# Changing a nanobody against a Williamsia anti-anti-sigma factor

The target was an anti-anti-sigma factor from Williamsia, or possibly one domain of it.

Target sequence: MTSDLLPTNADSRQTASFHPAKWAFSVSVDAVTDRHALVRVHGDVDMLTSPRLLACINDAIVGYSEVTVDLSDVNFFSCAAAEIILAAYTRRPEGFRILAPSRAARRVLDLFENDRLFYDIGLESRP

Starting nanobody, numbered sequentially along its chain: QVQLQESGGGLVQAGGSLRLSCAASERLSDDSAVGWFRQGPGKEREFAAAITLRYGILYYADSVKGRFTISRDNDKNTVYLQMNSLKPDDTAVYYCAAVLKYIPGRAGREEVYKYWGQGTQVTVSS

In silico complex, binder last:
């Protein structure tokens, strides 16, 4: 029931009723191979959520020699998020790539002269 | 001393779903990680999924991605593994494991987990 949240008609539904997975920011690491991680990012990357993105990218870089970050499901992408991506690329320019950034992510990343990040002709297909 | 107890295993038909729970005997610190490992018949124990507690970073083995979801209940010291679209190859004893001081980059590495539950059997019939 998303019938627009009219305040006076709110009833006392408990916590479970407001937990759709589509709302939440999430980051995950898929171990594509022993040396390649795919980091998936969903939701909005802003000042509140960007520390989790940073931690996730740092974990992936430490654990895997190749890291691809999929930003295709990012709805909002702050300058702070772009700085995290650029710092990670600068730290490890070999084996760090952005896959299929959403329009929101690309618009911000373009402001930081990030063309080198974007040879995202597509992640090599997995069989 | 942390004790882990798995629950939720059982028999399910292929294509079905199960939800495993891992209850910790005490609240785990934010520096912790909790993982799920599984050992199928005649196989080595392998990583399935993990969650880090400070930042909620989710890790998945390639064999379960898109079908399994790991999550936690902050208030109940409990980590869940939702398993959907189950296949006979998912048949295994599933173990919950924890490490109290997680070091980045090691969530999928069995040897870093110091505390282990007794395991719960999941059997997927065709």
């Amino acid at each position: 029931m998303t019938s627009d949240l009219l305040p006076t008609n709110a009833d006392s539904r408990q916590t479970a009723s407001f937990h759709p997975a589509k709302w939440a920011f999430s980051v995950s690491v898929d171990a594509v191979t022993d040396r390649h991680a795919l980091v998936r990012v969903h939701g909005d990357v802003d000042m509140l959520t960007s520390p989790r993105l940073l931690a996730c990218i740092n974990d992936a870089i430490v654990g895997y020699s190749e890291v691809t970050v999929d930003l295709s499901d990012v709805n909002f992408f702050s300058c702070a998020a772009a700085e995290i991506i650029l710092a990670a690329y600068t730290r490890r320019p070999e084996g760090f790539r952005i896959l299929a950034p959403s329009r929101a992510a690309r618009r911000v990343l373009d402001l930081f002269e990030n063309d080198r990040l974007f040879y995202d002709i597509g992640l090599e297909s997995r069989p | 001393q942390v004790q882990l107890q798995e629950s939720g295993g059982g028999l399910v038909q292929a294509g079905g779903s199960l939800r495993l729970s891992c209850a910790a005997s005490e609240r785990l610190s934010d520096d912790s990680a909790v993982g799920w490992f599984r050992q199928g018949p005649g196989k080595e124990r392998e990583f399935a999924a993990a969650i880090t507690l400070r930042y909620g970073i989710l890790y998945y083995a390639d064999s379960v991605k898109g079908r399994f979801t790991i999550s936690r209940d902050n208030d109940k010291n409990t980590v869940y593994l939702q398993m959907n679209s189950l296949k006979p190859d998912d048949t295994a004893v599933y173990y919950c494991a924890a490490v109290l001081k997680y070091i980045p980059g090691r969530a999928g590495r069995e040897e870093v987990y110091k505390y282990w539950g007794q395991g719960t059997q999941v059997t997927v019939s065709s």

All structures and binding outcomes here are predictions, with no experimental measurements behind them.

## Step 1: L58M+Y59K+P104R+G105V

In the binder's CDR2, Leu58 lay against target Ser28 and shared a backbone hydrogen bond with target Val29, while Tyr59 touched target Val29 and Asp59, hydrogen-bonding to the latter. In CDR3, Pro104 rested on target Asp59, and Gly105 grazed target Asp59, Val62 and Gly63.

The binder was changed by L58M+Y59K+P104R+G105V, and severe impairment of predicted binding followed. No reliable pose emerged, so the starting design remained the template. Losing the tyrosine's contacts was a plausible cause, though not an isolated one.

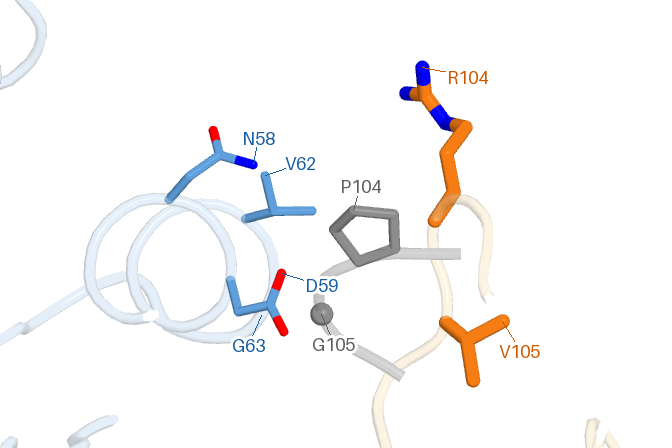
P104R+G105V is overlaid on the earlier pose, with old side chains gray, new ones orange and target Asn58, Asp59, Val62 and Gly63 blue. Throughout, dashed lines are the polar contacts of just the one model drawn; some don't hold up in repeat predictions, and the text doesn't count them.

## Step 2: I57W

Binder Ile57 sat against Ala55 and Cys56 on a target helix. For predicted binding, I57W was very harmful, and it was discarded. The variant could not be placed with confidence. Tryptophan's indole was probably too bulky for the space beside the helix.

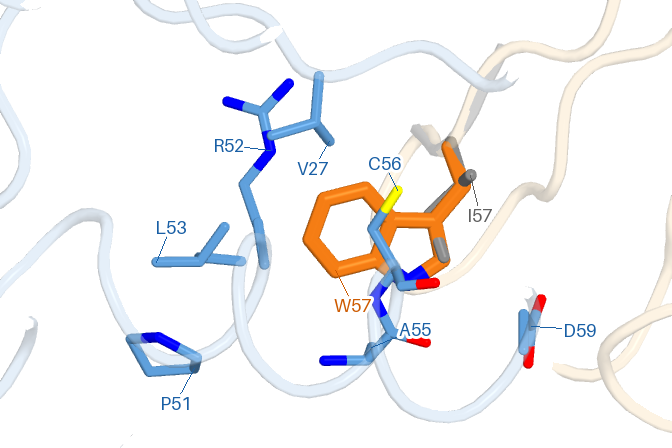
I57W is overlaid on the earlier pose near target Arg52, Ala55 and Cys56.

## Step 3: Y102W

Binder Tyr102, in CDR3, touched target Asp59 and hydrogen-bonded to it. The computed outcome of Y102W was a greatly destabilized complex, and the template stood. No dependable pose was found. Tryptophan is larger and lacks the hydroxyl, so it may have fitted poorly beside the aspartate or disturbed the loop.

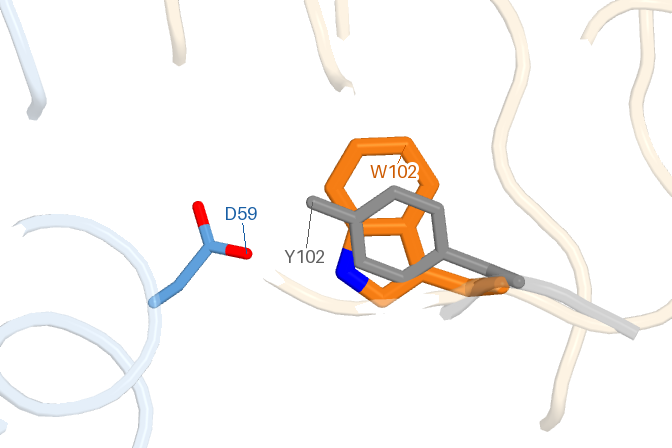
Y102W is shown with target Asp59.

## Step 4: L58G

Binder Leu58 met a target strand, touching Ser28 and bonding through its backbone to Val29. The L58G variant was expected to bind more tightly than the template, and it became the new template.

Gly58 kept the backbone bond but lost the contact with target Ser28, and the pose shifted. Strand pairing needs no side chain, and glycine's flexibility may have let the binder settle more favorably.

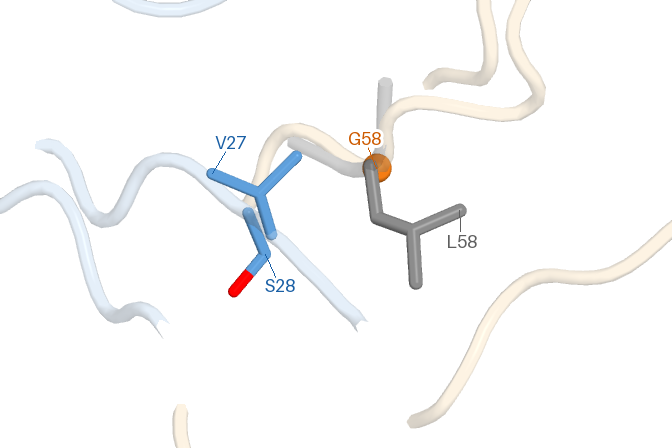
L58G is shown beside target Val27 and Ser28.

## Step 5: Y55L+I57E+Y59H

In the binder's CDR2, Tyr55 covered target Pro51, Arg52 and Ala55, Ile57 met target Ala55 and Cys56, and Tyr59 spanned target Val29 and Asp59. With Y55L+I57E+Y59H, binding was predicted to be much poorer, and none of the changes was kept.

The pose was uncertain. A charge against a nonpolar patch could have been costly, as could losing either tyrosine.

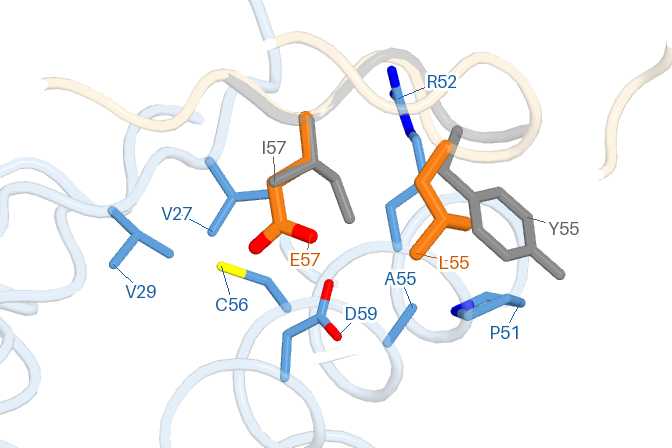
Y55L+I57E is overlaid on the earlier pose near target Pro51, Arg52, Ala55 and Cys56.

## Step 6: G58E

Binder Gly58 made only its backbone hydrogen bond with target Val29. The binder was changed by G58E, and what followed was a large impairment of computed binding. The template kept glycine.

Glu58 preserved the same bond, so the contacts did not explain the loss.

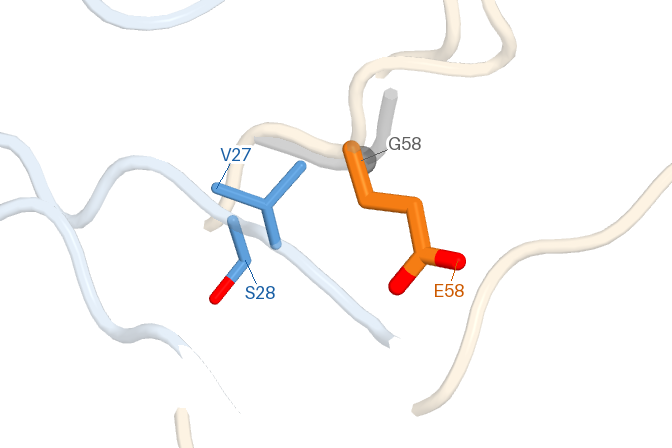
G58E is shown near target Val27 and Ser28, with the old binder overlaid on the new pose.

## Step 7: G56E+I57V+G58E+E110L

Binder Gly56 in CDR2 and Glu110 in CDR3 had no persistent target contacts. Binder Ile57 touched target Ala55 and Cys56, and binder Gly58 paired with target Val29. For modelled binding, G56E+I57V+G58E+E110L was beneficial, and all four changes entered the template.

Binder Glu56 formed a salt bridge with target Arg52, and Val57 kept the isoleucine's partners. Binder Glu58 made backbone hydrogen bonds with target Val27 and Val29 and touched Ser28 between them. Binder Leu110 found no steady partner, and binder Gly105 lost a backbone hydrogen bond to target Asp59.

The charge pair and longer strand pairing may have helped, but no change could be credited alone. Since G58E had hurt by itself, its effect apparently depended on its companions or was outweighed by them.

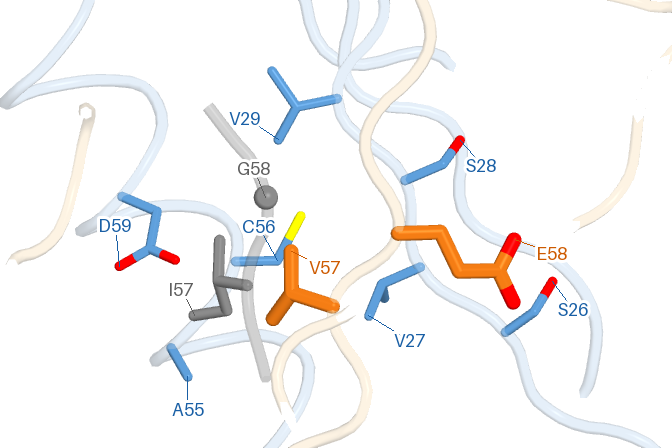
I57V+G58E is shown with target Val27, Ser28, Val29, Ala55 and Cys56.

## Step 8: Y55N+E58K+Y59L

Binder Tyr55 lay on the target helix, with a backbone hydrogen bond to its Arg52. Binder Glu58 paired with the target strand, and binder Tyr59 reached target Val29 and Asp59. The predicted outcome of Y55N+E58K+Y59L was strong destabilization of the complex, so the template stayed.

No trustworthy pose resulted. Removing two aromatic rings and reversing a charge offered several possible causes.

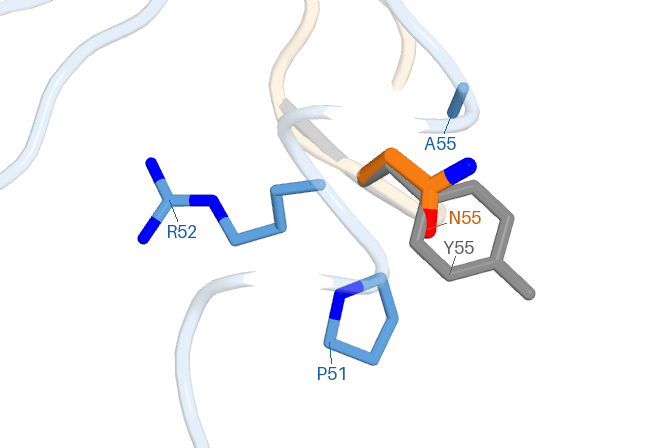
Y55N is overlaid on the earlier pose beside target Pro51, Arg52 and Ala55.

## Step 9: Y59F+Y102F+G105F

Binder Tyr59 hydrogen-bonded to target Asp59, which binder Tyr102 now only brushed. Binder Gly105 grazed target Asp59, Val62 and Gly63. The Y59F+Y102F+G105F variant was expected to bind far more weakly than the template and was dropped.

Its placement was unresolved. Phenylalanine lacks the hydroxyl that bonds to a carboxylate, and a ring at binder position 105 may also have crowded the helix.

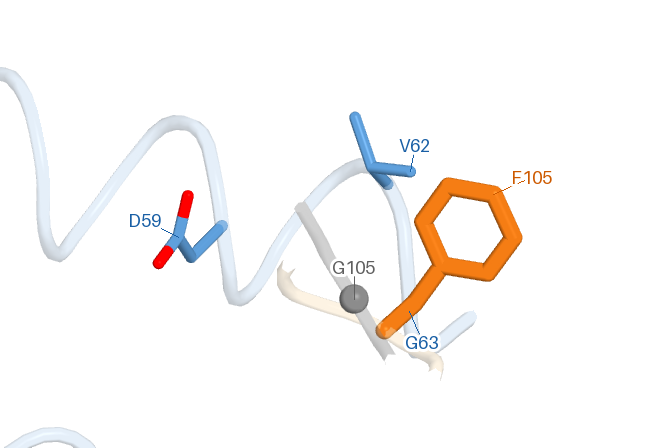
G105F is overlaid on the earlier pose near target Asp59, Val62 and Gly63.

## Step 10: Y55T+E58D+Y102F

Binder Tyr55 covered target Pro51, Arg52 and Ala55, binder Glu58 ran along target Val27 to Val29, and binder Tyr102 brushed target Asp59. With Y55T+E58D+Y102F, binding was expected to be much poorer, and the template was retained.

The new contacts could not be assigned reliably. Threonine probably covered less of the helix than tyrosine, although the two conservative changes could also have mattered.

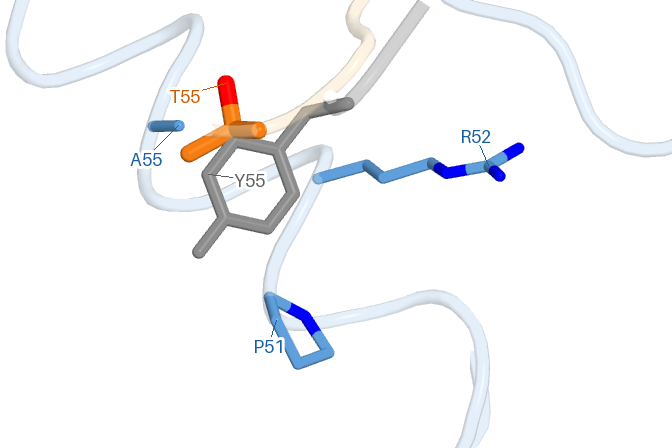
Y55T is shown with target Pro51, Arg52 and Ala55.

## Step 11: R106K

Binder Arg106, in CDR3, had no lasting contact with the target. The binder was changed by R106K, with essentially no net effect on predicted binding, and the template kept arginine.

Lys106 likewise found no steady partner. Exchanging positive residues outside the contact surface presumably altered little.

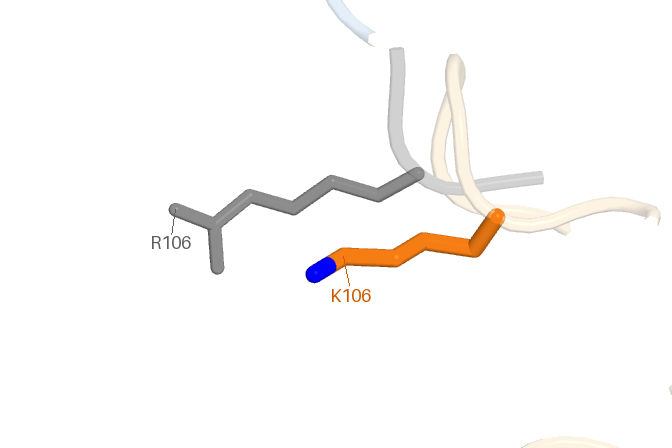
R106K is shown with no target residue close enough to draw.

## Step 12: Y55N+V57L+E58R+Y59N

The binder's Tyr55 and Val57 rested on the target helix, its Glu58 paired with the strand, and its Tyr59 touched both. For computed binding, Y55N+V57L+E58R+Y59N was highly damaging, and the set was rejected.

No convincing pose remained. Small polar asparagines probably could not replace the tyrosines' broad surfaces, but their effect was not separated from the other changes.

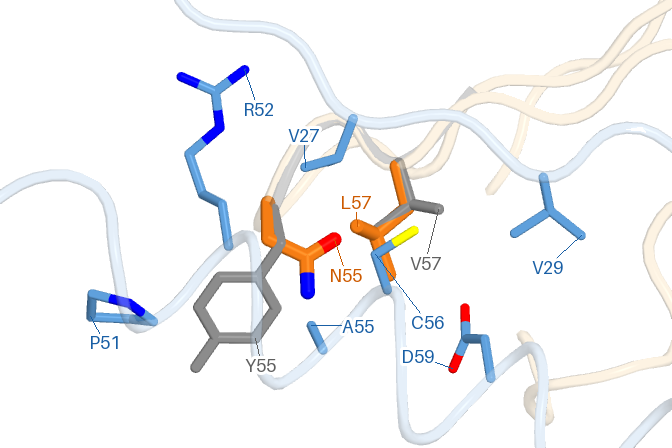
Y55N+V57L is overlaid on the earlier pose near target Pro51, Arg52, Ala55 and Cys56.

## Step 13: A33L+R106K+G108V

Binder Ala33 in CDR1, and Arg106 and Gly108 in CDR3, all lacked steady target contacts. The modelled outcome of A33L+R106K+G108V was a more stable complex, and this variant became the template.

Binder Val108 lightly touched target Ala31 and Tyr64, while binder Leu33 and Lys106 had no consistent partners. In the binder's framework, Asp62 gained a contact with target Val32. Because R106K alone had been neutral, the benefit more likely involved one or both of the other changes, perhaps through loop shape or added nonpolar contact.

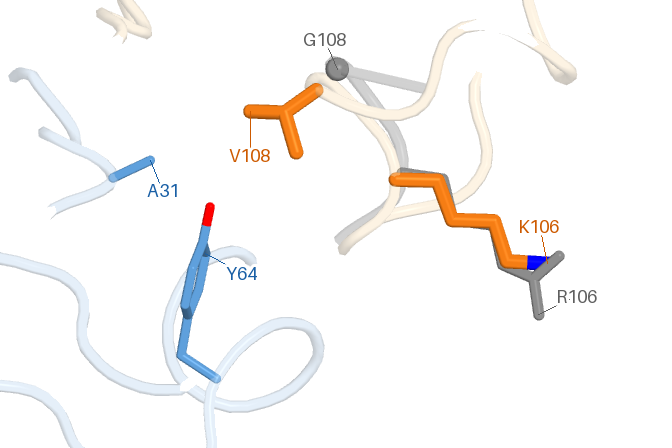
R106K+G108V is shown with target Ala31 and Tyr64.

## Step 14: Y55P+V57A+Y59W+G105D

Binder Tyr55, Val57 and Tyr59 lined the target helix from Pro51 to Asp59, and binder Gly105 skimmed target Asp59, Val62 and Gly63. The Y55P+V57A+Y59W+G105D variant was expected to bind much more weakly than the template and was set aside.

It had no well-defined pose. Proline might have distorted CDR2, and the new aspartate might have repelled target Asp59, among other possibilities.

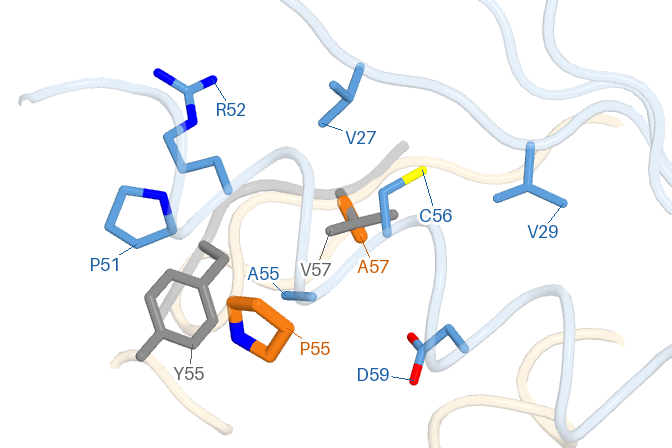
Y55P+V57A is overlaid on the earlier pose near target Pro51, Arg52, Ala55 and Cys56.

## Step 15: Y55E

Binder Tyr55 lay across target Pro51, Arg52 and Ala55, with a backbone hydrogen bond to the arginine. With Y55E, binding was predicted to be far poorer, so tyrosine stayed.

Glu55 kept that bond and touched target Ala55, but no longer packed against target Pro51 or Arg52. Binder Glu58 lost its backbone bond to target Val27. Binder Tyr102 and Gly105 regained hydrogen bonds to target Asp59, and Tyr102 lay against it again. These gains apparently could not offset the lost ring packing and shorter strand pairing.

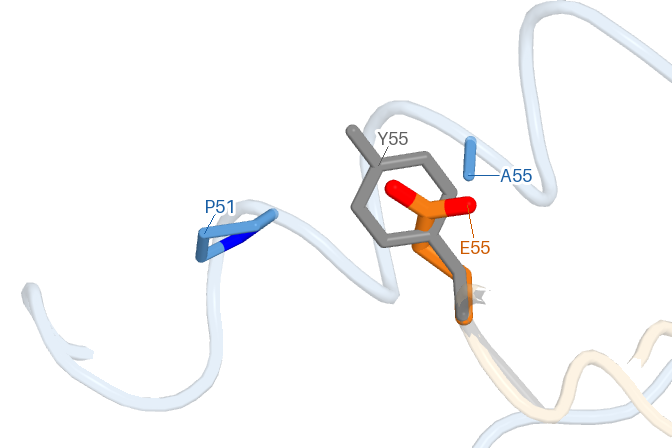
Y55E is shown near target Pro51 and Ala55, with the old binder overlaid on the new pose.

## Step 16: Y102H+P104E+G105R

Binder Pro104 rested on target Asp59, which binder Tyr102 and Gly105 touched only lightly. The binder was changed by Y102H+P104E+G105R, and a steep loss of predicted binding followed. The template was unchanged.

The variant could not be positioned reliably. Replacing proline may have loosened CDR3 while bringing a negative charge near target Asp59, but the other changes could have contributed.

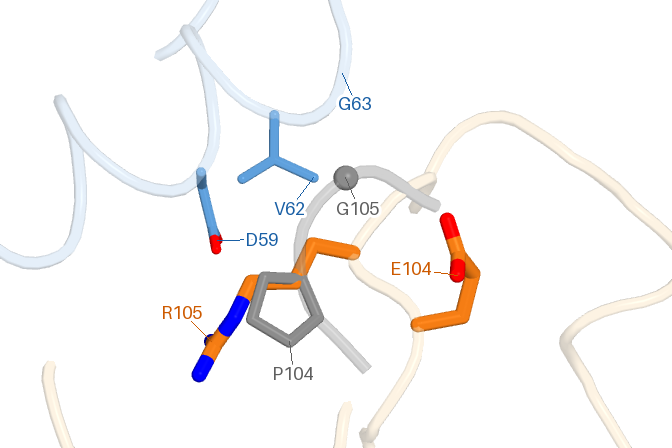
P104E+G105R is overlaid on the earlier pose near target Asp59, Val62 and Gly63.

## What the target wants from a binder

The best design was the template from step 13, carrying A33L+G56E+I57V+L58E+R106K+G108V+E110L relative to the start. Its predicted binding was far better than the starting nanobody's, and its interface was modelled with confidence.

Final sequence: QVQLQESGGGLVQAGGSLRLSCAASERLSDDSLVGWFRQGPGKEREFAAAITLRYEVEYYADSVKGRFTISRDNDKNTVYLQMNSLKPDDTAVYYCAAVLKYIPGKAVRLEVYKYWGQGTQVTVSS

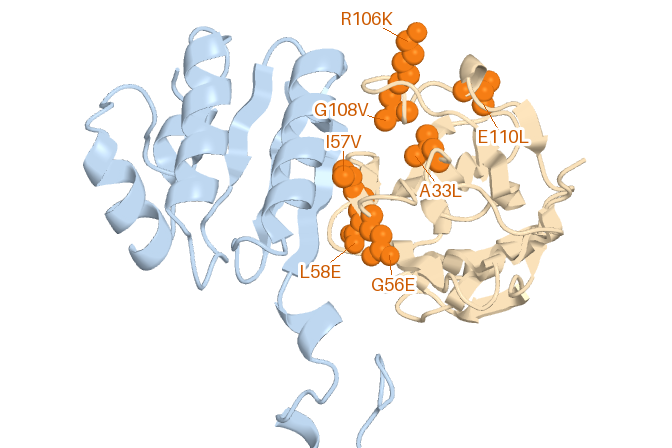
The final complex is shown with the target pale blue, the binder pale orange and side chains that differ from the start as orange spheres.

The predictions favored an interface carried by CDR2 and the adjoining framework. The backbones of binder Glu58 and Tyr60 paired with the target strand at Val27, Val29 and Ala31, while binder Asp62 and Lys65 touched target Val32 and Asp30, respectively. Position 58 had no single preferred side chain: glycine helped alone, and glutamate succeeded only alongside other changes.

Against the target helix, the predictions favored tyrosine at binder position 55, a compact branched residue such as valine or isoleucine at 57, and tyrosine at 59 to hydrogen-bond with target Asp59. Binder Pro104 also rested on that aspartate. Every variant replacing binder Tyr59 or Pro104 fared badly, although neither was changed alone. Binder Glu56 was retained, but its salt bridge was not among the final contacts.

The predictions argued against tryptophan at binder position 57 or 102, against glutamate at 55 and, less directly, against bulky or charged replacements for Gly105. Every predicted gain left binder Tyr55, Tyr59, Tyr102, Pro104 and Gly105 in place.